Target, a DUF551 domain-containing protein: MSQLDWMSGDTKPDRQGYYETRYDTGCTAITLYSVLGWMPVKTPGNMVSWRPLPPAVEKEEAERHIQELRAAQSHIPMDY

Starting nanobody, numbered sequentially along the chain: EVQLVESGGGLVQAGGSLRLSCVASGINANLDGMAWYRQPPGNERDWVATILFNKIAYADSVKGRFTVSRDNAKNTLYLQMNSLEPEDTATYYCWDVLRQIWGQGTLVTVSS

In silico complex, binder last:
């Protein structure tokens, strides 16, 4: 059984959290899903699938996302 | 690390009001993405409300009665609960949507 199999983009996760999303352009992104839907990303294309992340990877991506948000709020570039 | 601590729970009569607080503490604590959940006795944890950046959503069962707000200067998330019903009896949790962190919970009991 694989927890990392791609799910159809027509389905939705059952938990708020971070997922890998894949687009019809071939691009992928790490995207937050919430009760408000998928958080917008700058990745070109339409989302066609998503999959869960291993717990350790999700934690790392959540921390990275927080760093990016903090840098944007403080106007101090961390990754720009 | 960030920690979440709820408070404001207690015993209230049906029709009454309570305001719950959730204080976020720690380095880089913020309230950009927060949610309230509740767990009625003997039941699963249910979503109540989410505030994510400038967007807010409520569960149908609480719309018009509950209001989520935040005070970023105090790093405090609020849940104003009005017109409380016995069915609102639950342990209420705040949850940081972005960091994936739960608070400890605060018990609300609504008596008829």

The site spans a helical stretch of the target from Glu58 to Gln73, the strand residues Gly17, Tyr18 and Leu32, and the loop residues Arg15, Gln16, Ser34, Val35, Leu36 and Met39. All structures and binding effects here are computed estimates, and none has been tested experimentally. The starting binder cannot be placed reliably on the target, so its residues have no known partners.

The first mutant, D32Y+A57W, puts aromatic rings at the binder's Asp32 in CDR1 and Ala57 in CDR2. Binding is expected to decrease relative to the start. The pose stays uncertain, and neither swap can be blamed separately.

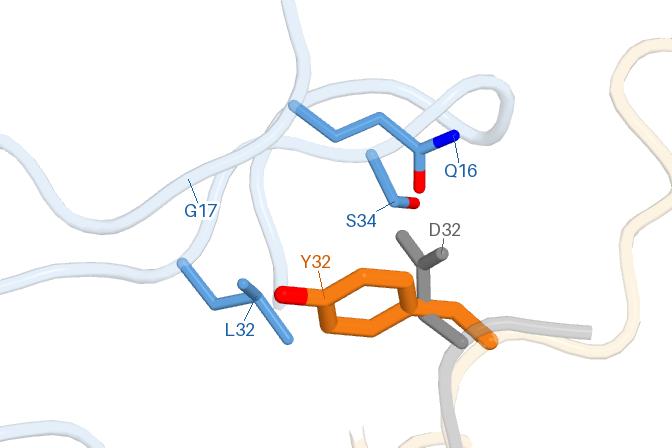
D32Y near target Gln16, Leu32 and Ser34, with the old binder laid onto the new pose, the old side chain gray, the new one orange and target residues blue. In every panel, a dashed line is a polar contact in that particular model; the text counts only contacts that most of the models share.

N30D+L98R introduces an acid at the binder's Asn30 in CDR1 and a base at Leu98 in CDR3. The takeaway is that predicted binding deteriorates. With no trustworthy pose, there are no contacts to explain why.

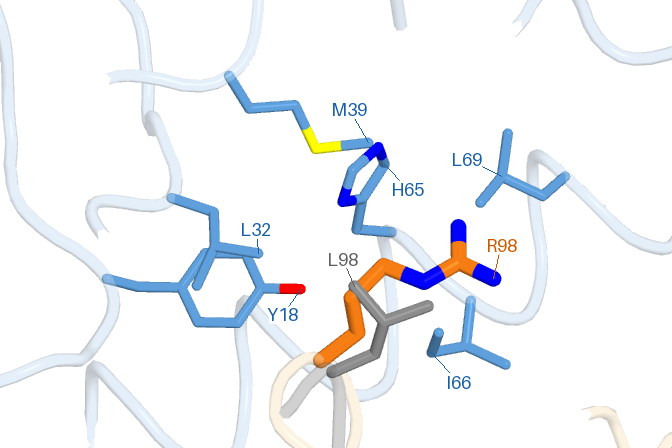
L98R with target Tyr18, Leu32, Ile66 and Leu69.

V97A trims the binder's Val97, in CDR3, to a methyl group. The computed result is weaker binding. The pose remains unresolved, though lost hydrophobic surface is a plausible cause.

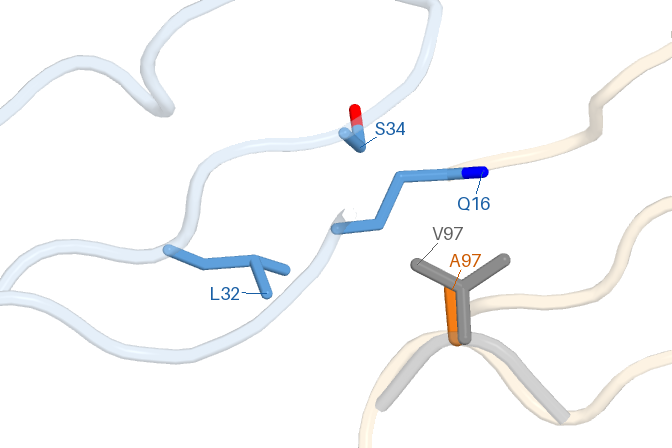
V97A with target Gln16, Leu32 and Ser34.

L98D replaces the binder's Leu98 with a short acid. The mutant shows a predicted loss in affinity and still has no clear placement. A carboxylate is costly to bury, which may matter if this position faces the target.

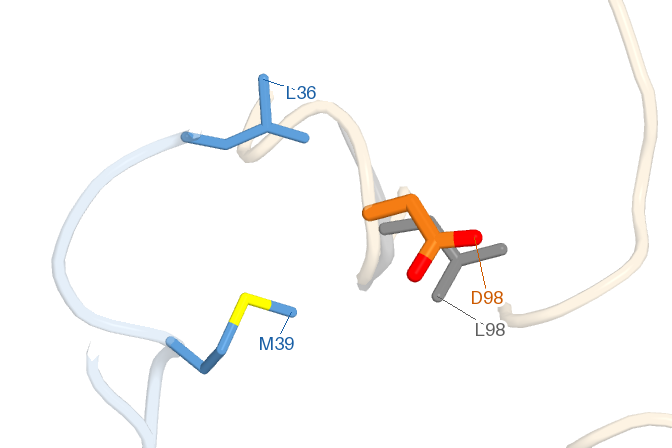
L98D near target Leu36 and Met39, with the old binder laid onto the new pose.

A57D+V97N makes the binder's Ala57 acidic and Val97 polar. With both in place, we expect looser binding. No dependable pose emerges, and the two effects cannot be separated.

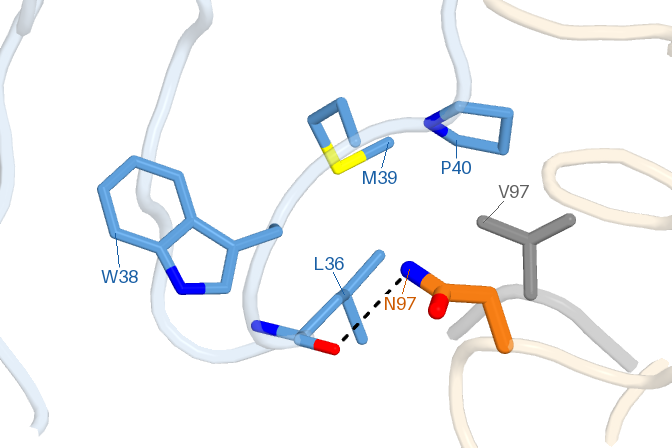
V97N near target Leu36, Trp38 and Met39, with the old binder laid onto the new pose.

L98F keeps the binder's position 98 hydrophobic but enlarges it to a ring. This mutant is predicted to bind worse. Its placement is again unclear, so the cause is unknown, and the start remains the best design so far.

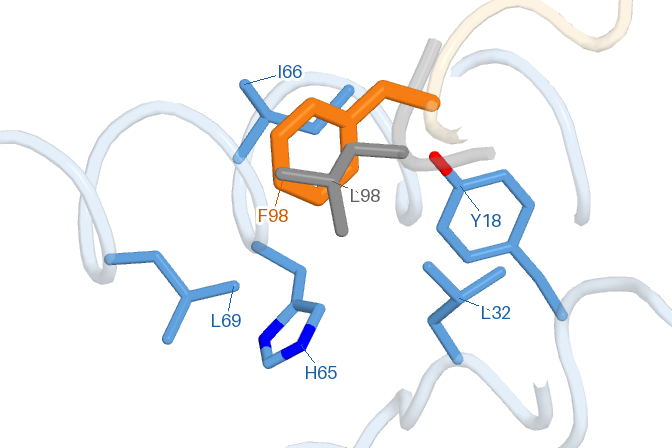
L98F with target Tyr18, Leu32, His65 and Ile66.

Q100L exchanges the amide of the binder's Gln100, in CDR3, for a branched hydrocarbon. Binding is expected to increase over the start. A credible pose appears, with Leu100 resting against target Tyr18 and Glu58. Leucine probably suits the tyrosine ring and the methylenes of the glutamate better than a polar amide does. Q100L is carried forward.

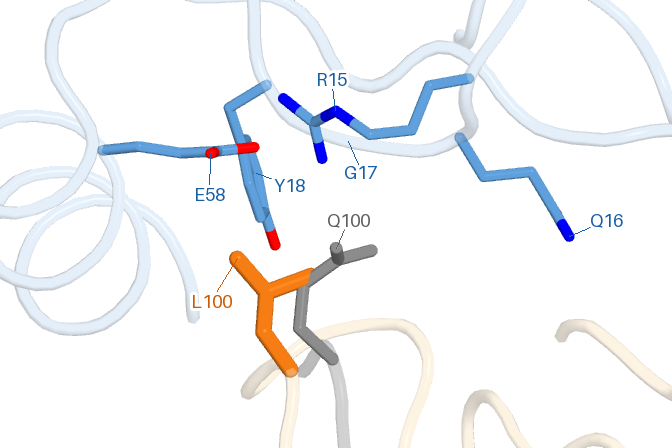
Q100L with target Gln16, Tyr18 and Glu58.

L52K puts a charge at the binder's Leu52, which lies in CDR2 against target Leu36 and Met39. Predicted binding deteriorates sharply. The pose is no longer reliable, likely because two greasy partners offer nothing to compensate a lysine for leaving water.

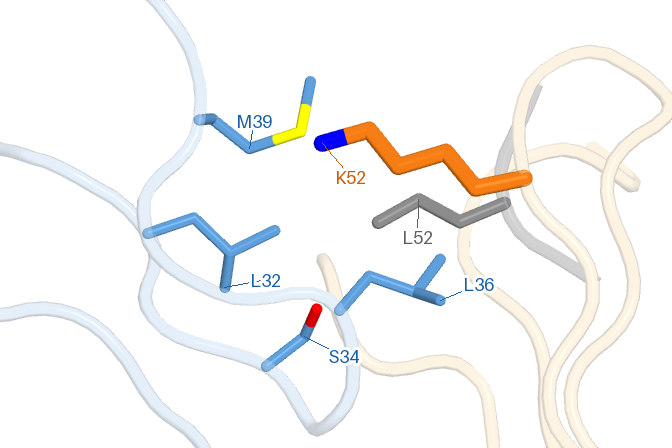
L52K near target Leu36 and Met39, with the mutant laid onto the earlier design's pose.

L52N gives the same leucine, beside target Leu36 and Met39, a smaller, neutral amide. Computed binding is weaker than for the best design so far. The placement again becomes uncertain, suggesting that this spot needs nonpolar surface and that avoiding charge is not enough.

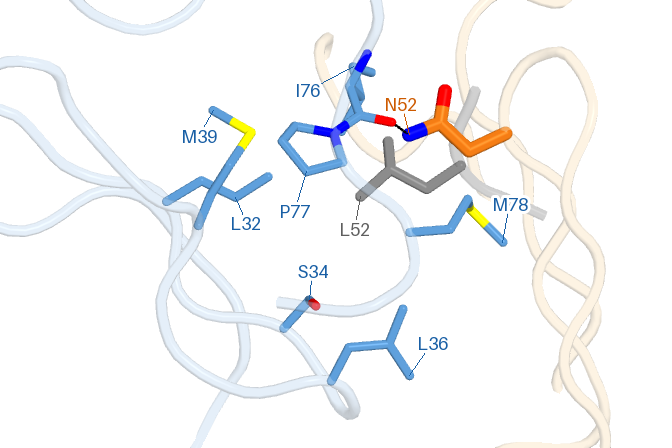
L52N with target Leu32, Leu36 and Met39.

N30S+D32E changes two CDR1 residues of the binder: Asn30, which grazes target Arg70, and Asp32, which forms a salt bridge with it. The model gives a gain in affinity. Ser30 still only brushes Arg70, while Glu32 gives up the bridge and lightly meets target Gln73. Elsewhere, binder Asn28 settles against Arg70, binder Phe53 moves from Gln73 to Leu69, and binder Leu100 adds Ala62. Better seating along the target helix may outweigh the lost bridge, although neither swap can be credited alone. Both are kept.

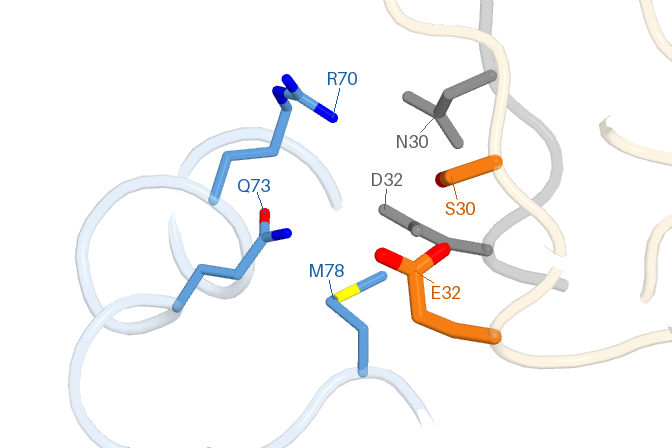
N30S+D32E with target Arg70, Gln73 and Met78.

L100F enlarges the binder's Leu100, which sits against target Tyr18, Glu58 and Ala62 and hydrogen-bonds through the backbone to Lys59. We expect much looser binding. The model loses its defined pose. Since leucine improves on both glutamine and phenylalanine, this niche seems to want a hydrophobe of limited size.

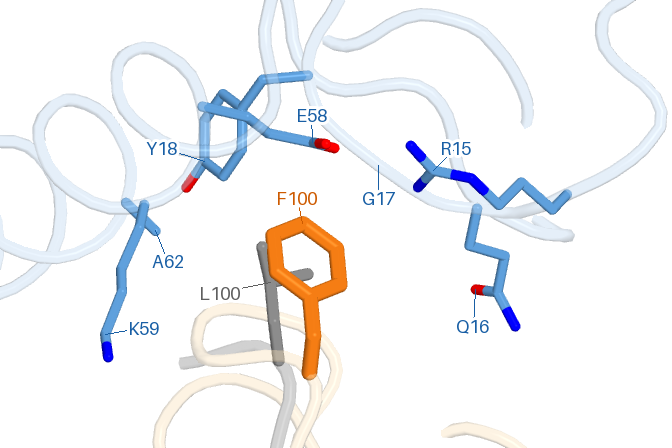
L100F with target Tyr18, Glu58, Lys59 and Ala62.

N28Y+T50R alters the binder's Asn28, which leans on and hydrogen-bonds to target Arg70, and Thr50, a CDR2 residue touching target Val35. This mutant is predicted to bind worse. The pose shifts, leaving Tyr28 skimming target Gln67 and Arg70, and Arg50 against target Leu36. Binder Glu32 gains a salt bridge to Arg70 and Phe53 reaches target Ile76. However, binder Tyr37 loses its hydrogen bond to Gln16, Trp47 leaves Val35, and Leu52 leaves Leu36. The added bulk of either swap may push the binder off the target's loops.

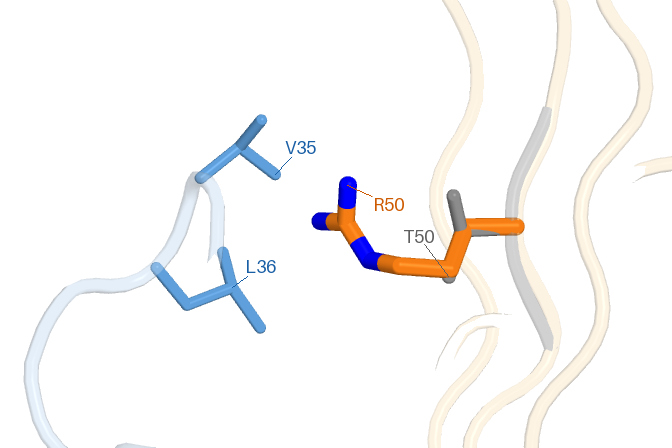
T50R near target Val35 and Leu36, with the old binder laid onto the new pose.

L52I+F53R changes the binder's Leu52, in contact with target Leu36, and Phe53, in contact with target Met39 and Leu69. A large drop in binding is expected. No convincing pose remains. Arginine is a poor chemical match for those hydrophobic partners, but isoleucine's different branching could also contribute.

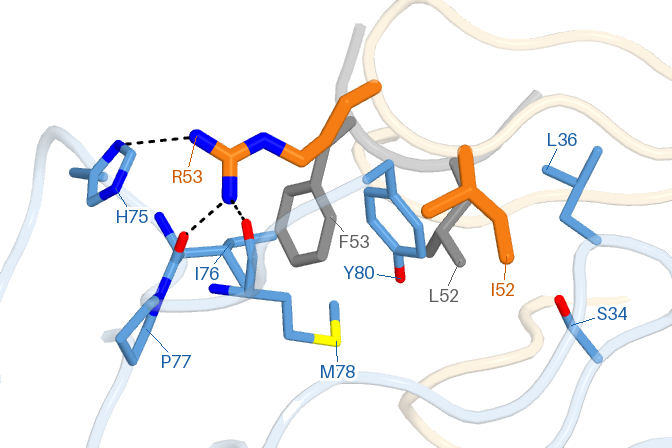
L52I+F53R with target Ser34, Leu36, Ile76 and Met78.

I56T+L98F pairs a swap at the binder's Ile56, a CDR2 residue just in reach of target Leu36, with one at Leu98, which contacts target Ile66 and makes a backbone hydrogen bond to Tyr18. Predicted binding deteriorates badly. The binder can no longer be placed with confidence. L98F was already unfavorable on its own in the starting design, but the share due to I56T is unknown.

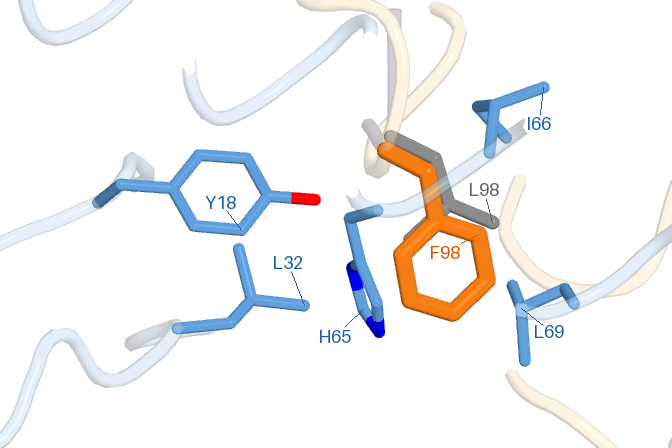
L98F with target Tyr18, Leu32, Ile66 and Leu69.

R99E reverses the charge of the binder's Arg99, in CDR3. That arginine lies along target Ile66, makes a backbone hydrogen bond to Lys59, and sits close to the like-charged Arg70. The computed result is far weaker binding. The pose becomes indeterminate, even though an acid might seem a natural partner for Arg70. Arginine's long side chain may be valuable for covering Ile66, and a glutamate may also be repelled by acidic residues on the target helix.

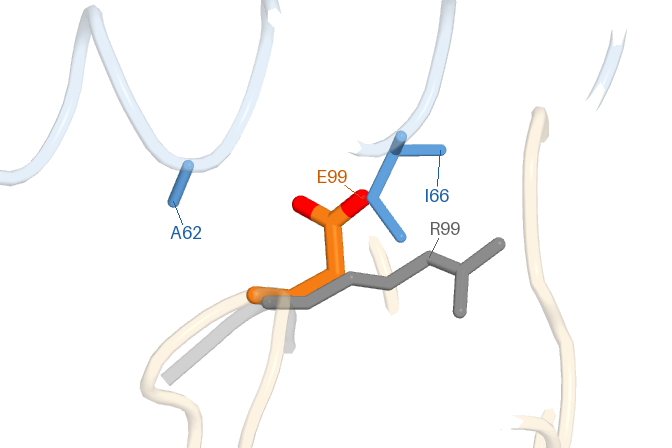
R99E with target Ala62 and Ile66.

L52T shortens the binder's Leu52, still against target Leu36, and adds a hydroxyl. Predicted affinity falls below that of the best design so far. Thr52 keeps no consistent contact, and the binder shifts. Its Trp47 and Thr50 move onto Leu36 and its Glu32 bridges to Arg70, while Asn28 loses its packing with Arg70, Thr50 with Val35, and Phe53 with Met39. Together with the other swaps at 52, this suggests that leucine's reach and nonpolar shape help hold CDR2 in place.

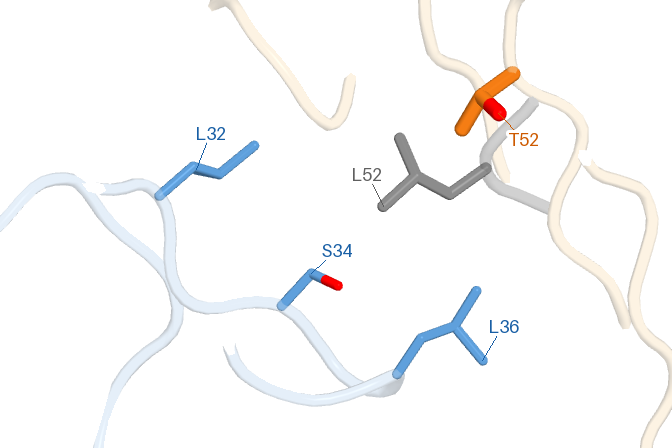
L52T with target Leu32, Ser34 and Leu36.

V97F puts a ring at the binder's Val97, which touches target Leu32. We expect much tighter binding. Phe97 keeps Leu32 and extends to target Gln16 and Ser34. Binder Thr50 gains a hydrogen bond to Gln16, and binder Trp95 trades its packing against Gln16 for a hydrogen bond to that residue's backbone and contact with target Arg15. Binder Phe53 lets go of Met39. The ring probably fills space that valine leaves open, consistent with the poorer predictions for the earlier mutants carrying alanine or asparagine here. V97F is carried forward.

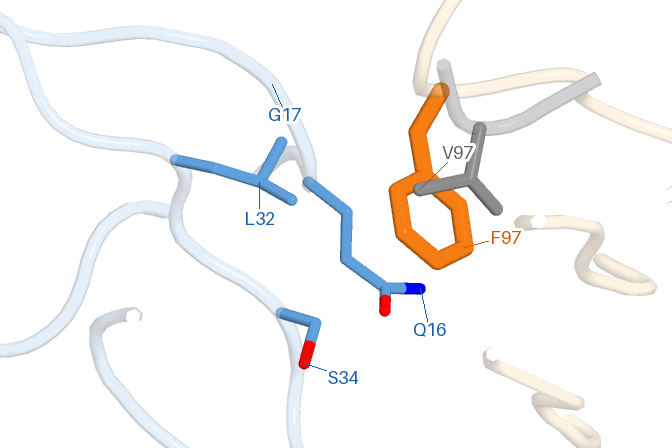
V97F with target Gln16, Leu32 and Ser34.

L98F now goes in beside Phe97, where the binder's Leu98 touches target Leu32 and keeps its backbone hydrogen bond to Tyr18. This mutant is predicted to bind worse. Phe98 retains both interactions and adds target His65, Ile66 and Leu69, while binder Phe53 loses Leu69. The ring may be crowding Phe53 out, but the contacts alone do not clearly explain the decline.

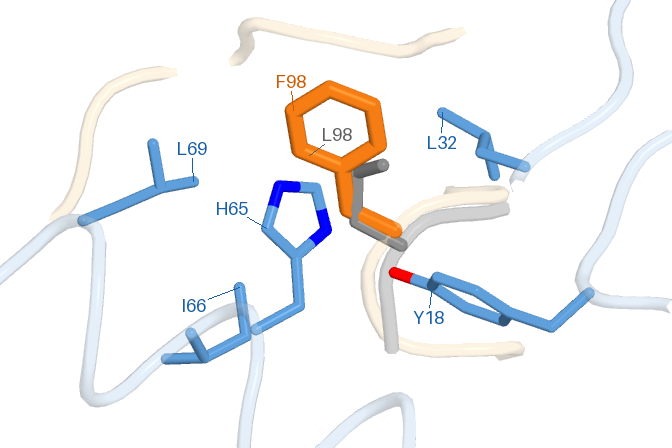
L98F with target Leu32, His65, Ile66 and Leu69.

N28P+L98A changes the binder's Asn28, which rests against target Arg70, and Leu98, with its links to target Tyr18 and Leu32. Binding is expected to decrease steeply. The model cannot settle on a pose. Alanine could leave a gap beside Leu32, and proline could distort CDR1, but the two are not separated here.

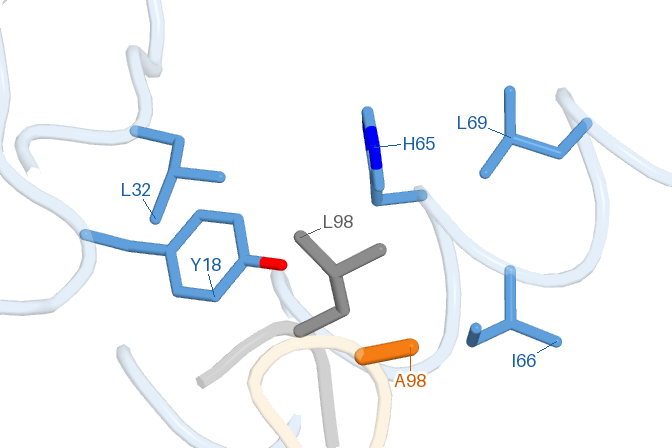
L98A with target Tyr18, Leu32, Ile66 and Leu69.

The best design overall carries N30S+D32E+V97F+Q100L. It is predicted to bind far better than the start, with moderate confidence in its interface.

Final sequence: EVQLVESGGGLVQAGGSLRLSCVASGINASLEGMAWYRQPPGNERDWVATILFNKIAYADSVKGRFTVSRDNAKNTLYLQMNSLEPEDTATYYCWDFLRLIWGQGTLVTVSS

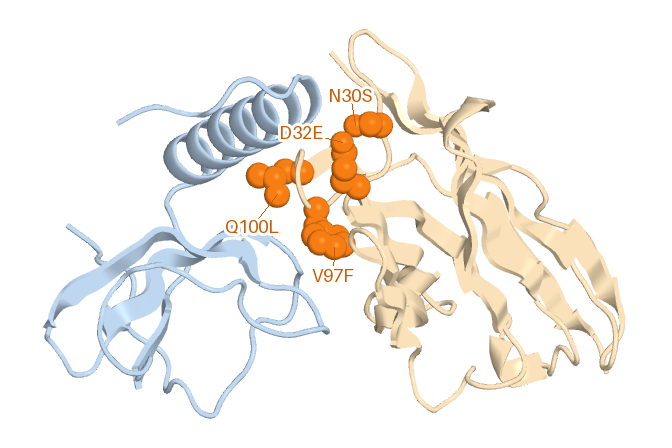
The final complex, with the target pale blue, the binder pale orange and the side chains that differ from the start as orange spheres.

The predictions favor a binder whose CDR3 carries the interface with carefully sized side chains. Position 97 wants an aromatic ring against target Gln16, Leu32 and Ser34. Position 98 does best as leucine, touching target Leu32 with its backbone bonded to Tyr18. Position 99 favors arginine over glutamate along target Ile66, and position 100 wants leucine against target Tyr18, Glu58 and Ala62.

Around that core, the models favor keeping binder Leu52 on target Leu36 and binder Phe53 on target Leu69. The binder's Tyr37, Thr50 and Trp95 supply hydrogen bonds to target Gln16, its Trp47 and Thr50 cover Val35, and its Lys55 lies along Leu36. In CDR1, Asn28 meets target Arg70, and Ser30 and Glu32 are supported only as a pair.

The predictions argue against polar or charged residues at binder position 52, acids at 98 or 99, shrinking 97, and phenylalanine at 98 or 100. A salt bridge to target Arg70 does not appear worth pursuing at the cost of the surrounding packing.